# Designing a minibinder for a Mesorhizobium Crp/Fnr regulator

The starting design is a 71-residue minibinder with two helices and an N-terminal loop. It lies against a Crp/Fnr family transcriptional regulator from Mesorhizobium, its helices meeting a helical surface and its N-terminus reaching along neighbouring loops.

Target sequence: MTLAPESNPKIQDTPPFRIPLSDADRAFLTGLGATLRRYAPHETIMRQGDDEGRAFIIHSGWSCVHTDLPDGERQIIDFPFSGDIIGLRAYQSPSYISLTSITKLIVFEVPAKALTAAVEHSPRLAGTFLSVAARQRAILVEHLTNVGRRRGAARAAHLLLEIGTRLGDGQRLASHYECPLTQYDLADALGMTAIHINRILKDLRELDLLSFRHRTVDFINLPATKKFAGFNPSYLLLERI

Starting design: MFFLLDKMSDEELEAELKTFKRMIEALAKYLVSPENPDPDYVLALIDFAREMVEAIKAVLRRQRRRRRRRR

Predicted complex (target, then binder):
Amino acid sequence: MTLAPESNPKIQDTPPFRIPLSDADRAFLTGLGATLRRYAPHETIMRQGDDEGRAFIIHSGWSCVHTDLPDGERQIIDFPFSGDIIGLRAYQSPSYISLTSITKLIVFEVPAKALTAAVEHSPRLAGTFLSVAARQRAILVEHLTNVGRRRGAARAAHLLLEIGTRLGDGQRLASHYECPLTQYDLADALGMTAIHINRILKDLRELDLLSFRHRTVDFINLPATKKFAGFNPSYLLLERI
Amino acid sequence: MFFLLDKMSDEELEAELKTFKRMIEALAKYLVSPENPDPDYVLALIDFAREMVEAIKAVLRRQRRRRRRRR
């Protein structure tokens, strides 16, 4: 037997399930039939049209959910990372979205039916799934508002503030965070060109609000950046009472 | 799951409706359980699930009206 210096991650230790669990909850999660999958950067995990009935729980790394338009343009809807669940649809239907890794990505792949069955057996697990779902809905509503009504620099600042808040694994936004997103990722998420994003990032630096350089977002003046973007994190906090 | 309810078929919407109703039932039992440390949080989850039930019902009604007008 080879000695393994590190063990594979376990689904019950992954953020959306890192809660006080009963023995029955732990047994149920262990029995889900989850398969650990590892992806290199820029690999497709799930394509539009996929109807294999799979759900994905992100353990670590960054990904994007997107649709591809007929002209070759890509619309990014969100950037899932640790604690997010994709494909929580237990029923036969082709996926409307694609899931692609941005960094090395570790996921648990489960039959979507197995996740929905957990709801009938455990109120803690039902609460966890509803918390994830409620947060996803709030994020999507805010993204729609952002792209539809916020002006360019405020739109970008709002997204970067939101991402930083989500990464905080609590309720506190750090003054900086590592961010592997490219200007093309931001452009596709914000409905802009990469050239416009670069100009906007320059403007935000010149206003002493934030800097996104060298794969790091640094909030030079966090209170001013929040005010400039109109950022209120309350939509992200439903699951944290 | 919560993307674009309007693009879901009636069958998909009915399945989601059943799932949310089952979630409400499970959470209602938990709400009054002595093992529940935070009833206000469980109530918030129930409220969200009820909102989803009503949204799905509204989409189903709208899709059925569209099909009637096209016949």

Every structure here is modelled, and every effect on binding is a computational judgement of that modelled interface, not a measurement. Mutations always refer to the binder, and the starting design is the first running best.

## 1. E51Y

Binder E51, in the second helix, forms a salt bridge with target R137. What happens with tyrosine in its place?

Result: Predicted binding is weaker, and the binder cannot be placed reliably. Tyrosine lacks the negative charge, which suggests that R137 favors an acidic partner.

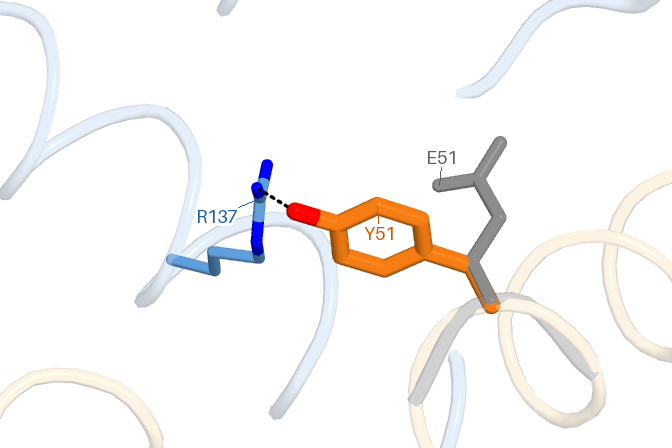
E51Y beside target R137, with the old side chain gray, the new one orange and target residues blue. Here and below, any dashes link polar atoms that lie close in one sampled model; the text follows the consensus of the predictions, so the two can differ.

## 2. L27I

In the first helix, binder L27 rests against target L130. How does its isomer, isoleucine, compare?

Result: The design scores below the running best, with an uncertain binding position. Isoleucine is similarly hydrophobic but branches nearer the backbone, so shape may be the problem.

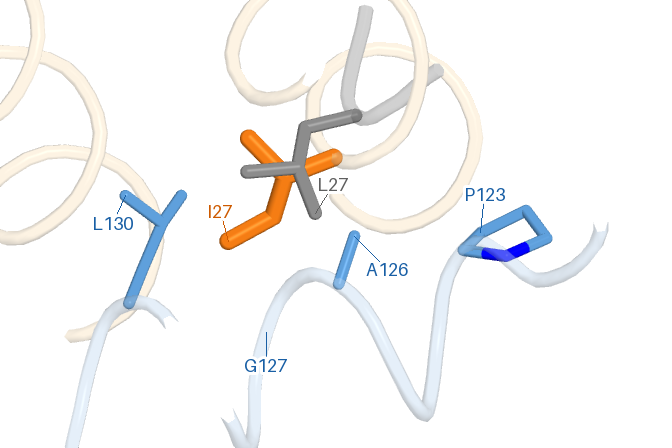
L27I with target P123, A126, G127 and L130.

## 3. M1G, F2Y, F3N, D40I

In the binder's N-terminal loop, M1 touches target L88, F2 touches target A133, and F3 meets target I77, I97 and L140. Binder D40, in the second helix, has no lasting contact. What do these mutations do together?

Result: They are expected to reduce affinity, and no dependable arrangement emerges. Stripping hydrophobic surface from the loop is a plausible cause, though no mutation is tested alone.

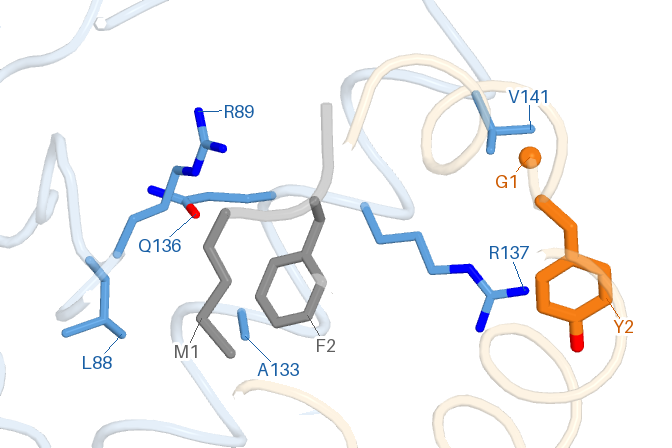
F2Y and M1G, overlaid on the earlier design's pose, near target L88, A133 and R137.

## 4. Y41I

Binder Y41, early in the second helix, hydrogen-bonds to target S131 and leans on target I241. What follows from isoleucine here?

Result: Predicted binding weakens, and the docking becomes uncertain. A short, branched, nonpolar side chain may suit this partly polar spot poorly.

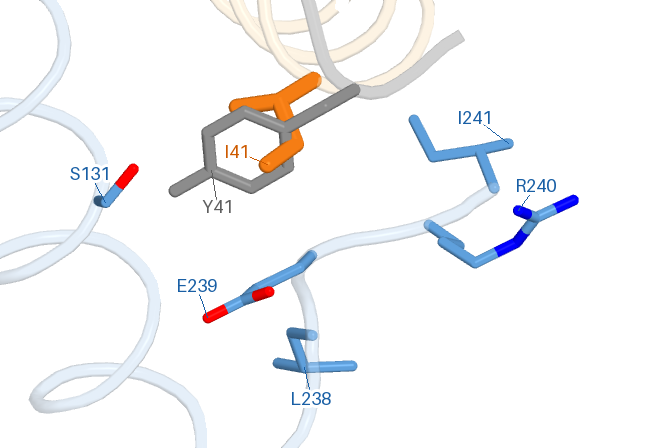
Y41I near target S131, L238, E239 and I241.

## 5. M8L, E12D, A15N, F48M

Binder M8, in the loop, makes no regular contact. In the first helix, E12 hydrogen-bonds to target S93 and A15 touches target Y91. Binder F48, in the second, lies across target L130, A133, A134 and R137. How does this combination fare?

Result: It scores below the running best and has no trustworthy placement. The shorter acid, the bulkier residue at 15 or the missing ring could each be responsible.

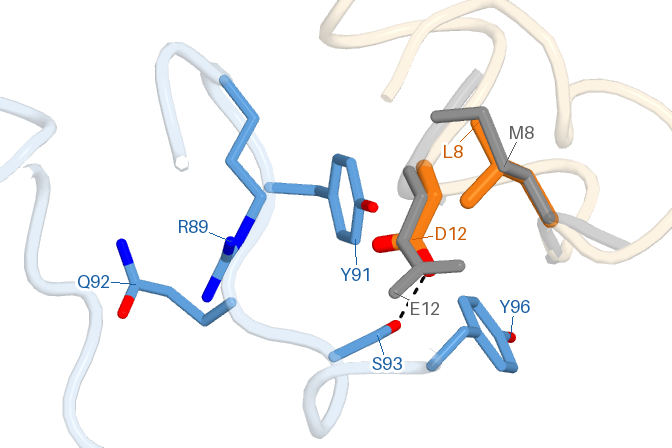
E12D and M8L near target R89, Y91, S93 and Y96.

## 6. A26I

Binder A26, in the first helix, only grazes target V119 and P123. What does a larger hydrophobic side chain do?

Result: Predicted binding is much stronger, and this design becomes the running best. Binder I26 nestles against target E120 and P123, probably filling space that alanine leaves empty. The gain comes even though binder R22 loses its salt bridge to target E120. Binder M1 also shifts from target L88 to I97.

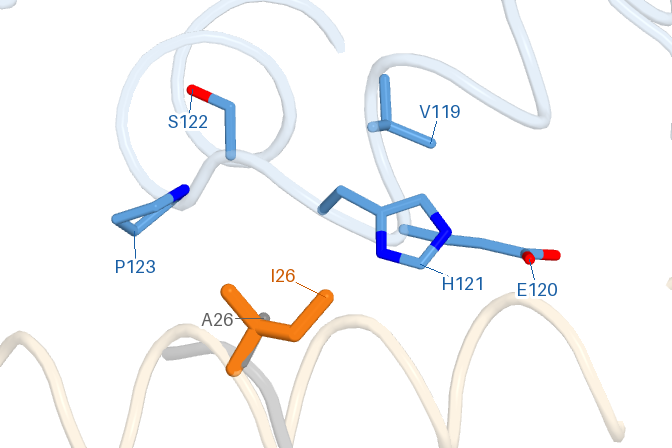
A26I with target V119, E120 and P123.

## 7. F2E, I26H, Y41W, F48I

In the running best, binder F2 touches target L140, I26 meets target E120 and P123, and Y41 lies against target L238 and E239. Binder F48 still covers the patch from target L130 to R137. What comes of replacing them all?

Result: The design scores far below the running best, without a credible docked structure. Several hydrophobic contacts change at once, so the blame cannot be assigned.

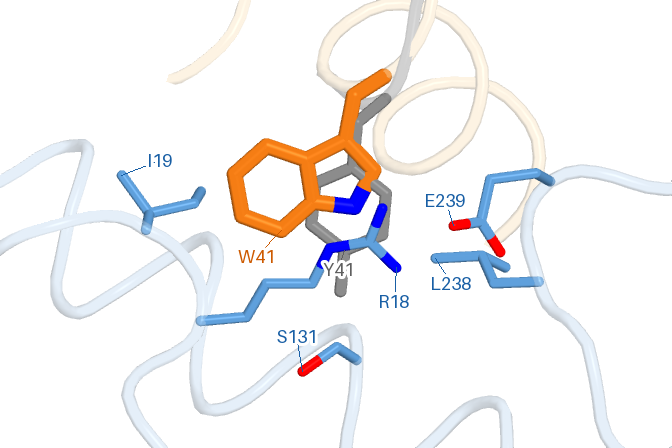
Y41W, overlaid on the earlier design's pose, near target S131, L238 and E239.

## 8. F2P, E11D, E35K, A44F

Binder F2 contacts target L140, and E11, in the first helix, contacts target Y91. Binder E35, between the helices, skims target R124, while A44, in the second helix, skims target L238. Which way does this set move the prediction?

Result: It is expected to reduce affinity. Binder F44 reaches target A134, but P2 and K35 hold no contact, D11 hardly reaches target Y91, and E12 loses its hydrogen bonds to target S93 and Y96. The losses apparently outweigh the new packing.

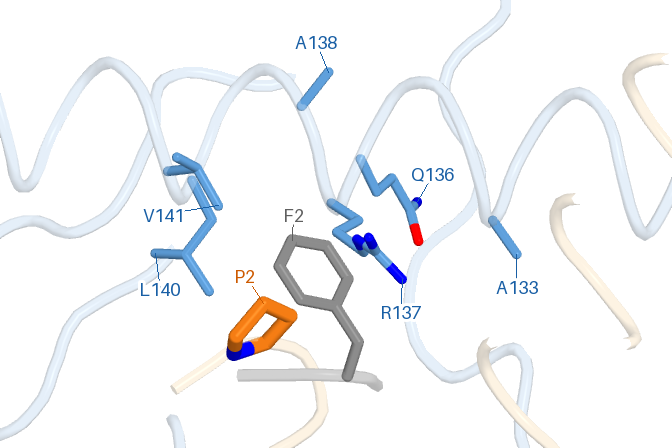
F2P near target A133, Q136, R137 and L140.

## 9. L4I

Binder L4, in the N-terminal loop, sits against target Y96. How does isoleucine do here?

Result: Predicted binding is essentially unchanged, and the running best stays. Binder I4 only brushes target Y96, while M1 moves from target I97 to L88 and A133. The loop seems able to accommodate the change.

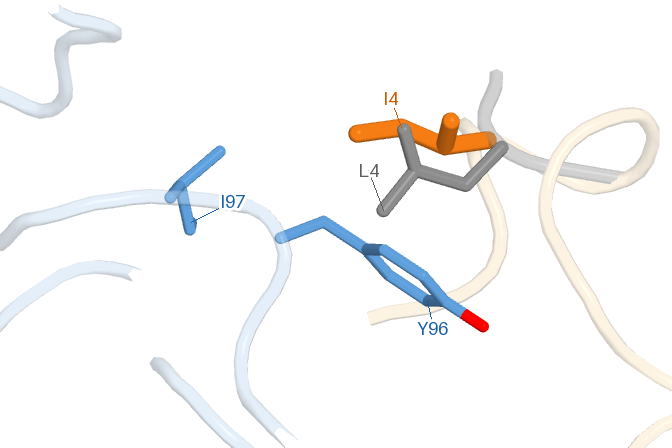
L4I with target Y96 and I97.

## 10. F2H, M23L, D38R, F48I

Binder M23, in the first helix, fits against target V119, A126 and L130, and D38, between the helices, has no stable contact. Binder F2 meets target L140, and F48 spans target L130 to R137. What is their combined effect?

Result: Predicted binding is far weaker, and the binder's position is unresolved. Every design that replaces F48 lacks a reliable placement, hinting that its broad ring matters, but other mutations always accompany it.

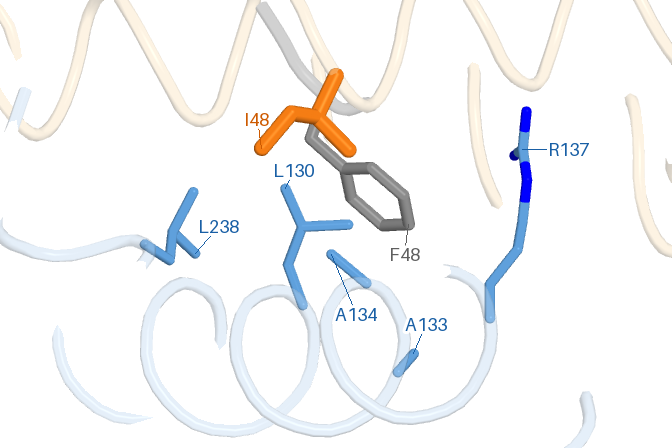
F48I with target L130, A133, A134 and R137.

## 11. L4I, E12Q, E16D, Y41F

Binder E12 hydrogen-bonds to target S93 and Y96, and E16, also in the first helix, to the backbone of target A90. Binder L4 touches target Y96, and Y41 touches target L238 and E239. What do these conservative mutations add up to?

Result: The design scores below the running best. Binder I4 and F41 keep some packing, but Q12 and the shorter D16 make none of the original hydrogen bonds. Since L4I alone is neutral, the loosened hold on this target loop is a likely cause.

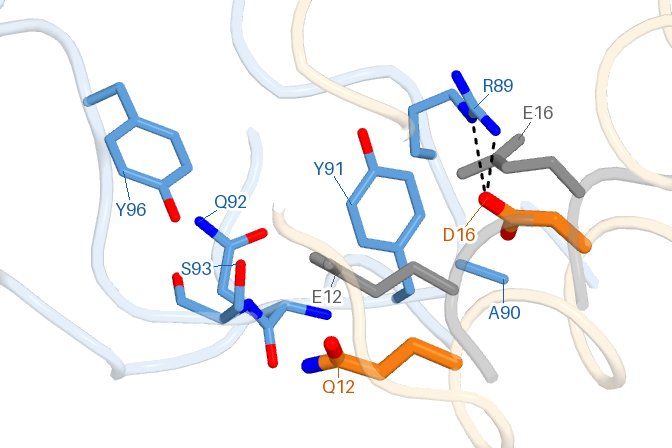
E12Q and E16D beside target A90, Y91, S93 and Y96.

## 12. E11Q, T19V, A55E, R67D

In the binder's first helix, E11 touches target Y91, and T19 lightly meets target A90 and T116. In the second, A55 and R67 have no persistent contact. Where does this design land?

Result: It is expected to enhance affinity and becomes the running best, carrying all four mutations forward alongside A26I. Binder Q11 adds a hydrogen bond to target Y91, V19 settles against target T116, and E55 takes over the salt bridge to target R137 from E51. Binder D67 stays clear of the target. Any of the new contacts could contribute, but none is isolated.

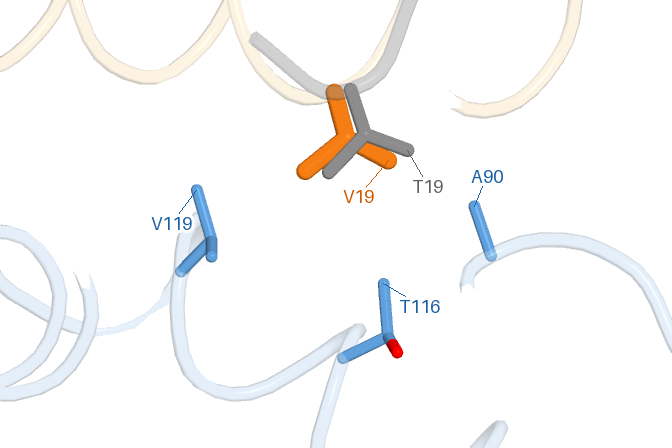
T19V with target A90, T116 and V119.

## 13. K7R, M23L, I26Y, L27Q

Binder K7, in the loop, has a backbone hydrogen bond with target Y96. Binder M23 meets target V119, A126 and L130, I26 meets target E120 and P123, and L27 now touches target P123. How does the design respond?

Result: Predicted binding is weaker. Binder L23 keeps its partners, and Q27 hydrogen-bonds to the backbone of target P123. However, R7 loses the backbone bond, Y26 leaves P123, and F2 leaves target I97 and L140. The new polar contacts apparently do not make up for this.

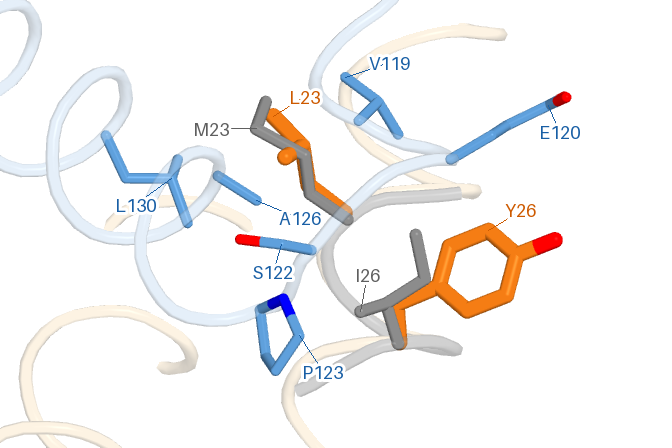
M23L and I26Y with target V119, E120, P123 and L130.

## 14. Y41R

Binder Y41 now rests on target E239. What does arginine do in its place?

Result: The design scores about level with the running best, which is retained. Binder R41 hydrogen-bonds to target S131. Given the earlier result with isoleucine, reach and polarity may matter more here than a ring.

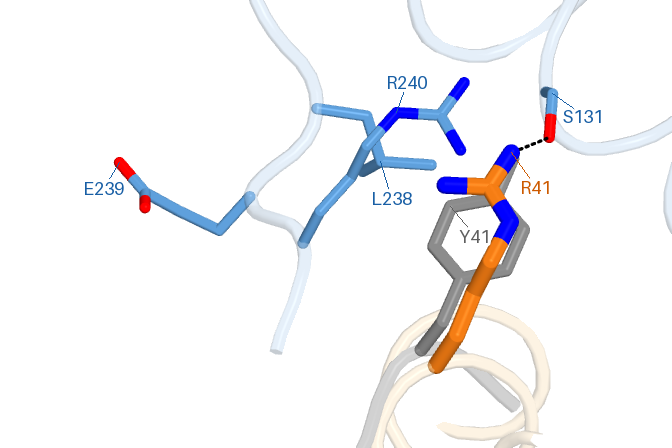
Y41R near target S131, L238 and E239.

## 15. M8V, E12Y, A44V, E55W

Binder M8 and A44 just graze target Y96 and L238, respectively. Binder E12 forms a salt bridge with target R89 and hydrogen bonds with target S93 and Y96, while E55 pairs with target R137. What happens with more hydrophobic residues?

Result: These mutations are expected to reduce affinity sharply. Both valines gain packing, but binder Y12 keeps only its contact with target Y91, and W55 finds no partner. Losing the acids' polar interactions probably costs much more than the valines add.

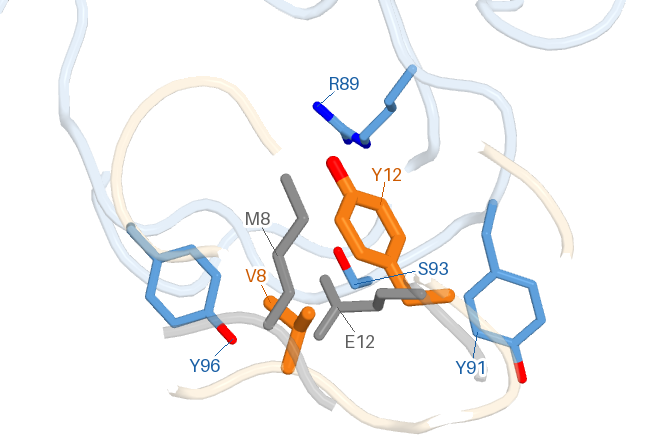
E12Y and M8V near target R89, Y91, S93 and Y96.

## 16. L4F

In the running best, binder L4 has no consistent contact with the target. What difference does phenylalanine make?

Result: Predicted binding stays about the same, so the mutation is not kept. Binder F4 reaches target I77, Y96 and I97, while F2 lets go of target L140. The loop may simply trade one hydrophobic contact for another.

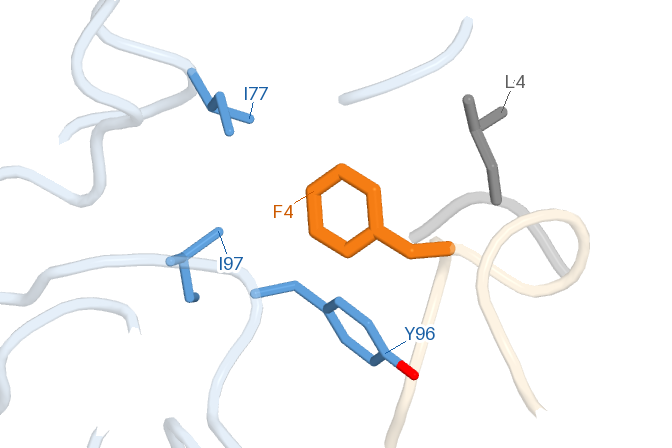
L4F with target I77, Y96 and I97.

## What this target wants from a binder

The overall best is design 12, which differs from the start by E11Q, T19V, A26I, A55E and R67D. Its interface is modelled with confidence, and its predicted binding is far stronger than the starting design's.

Final design: MFFLLDKMSDQELEAELKVFKRMIEILAKYLVSPENPDPDYVLALIDFAREMVEEIKAVLRRQRRRDRRRR

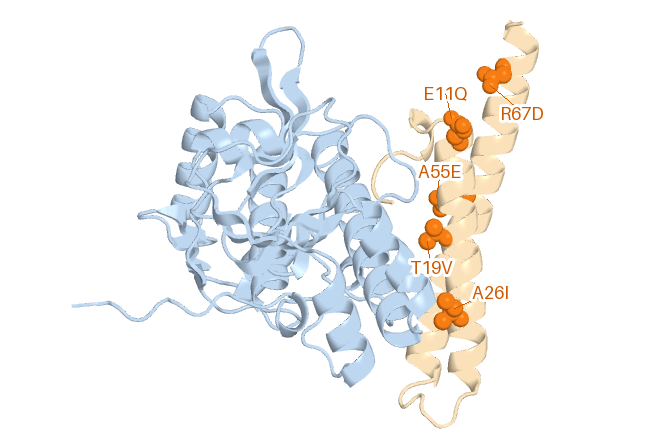
The final complex, with the target pale blue, the binder pale orange and side chains that differ from the start as orange spheres.

The predictions favor a hydrophobic face against the target's helices. Binder F20, M23, L45, F48 and A49 surround target L130, while V19, I26, L27 and Y30 continue the surface toward target T116 and P123. Isoleucine in place of alanine at 26 is the clearest single gain, whereas 27 prefers leucine to isoleucine.

Around that face, the predictions favor polar partners: glutamate at binder 12 and 16 and glutamine at 11 for the target loop from R89 to Y96, and an acid at 51 or 55 for target R137. Binder position 41 accepts tyrosine or arginine, and position 4 tolerates several hydrophobic residues.

They argue against isoleucine at binder 41 and against trading the interface acids for aromatic rings. Replacing binder F2, E12 or F48 also looks risky, although that evidence comes only from combined mutations.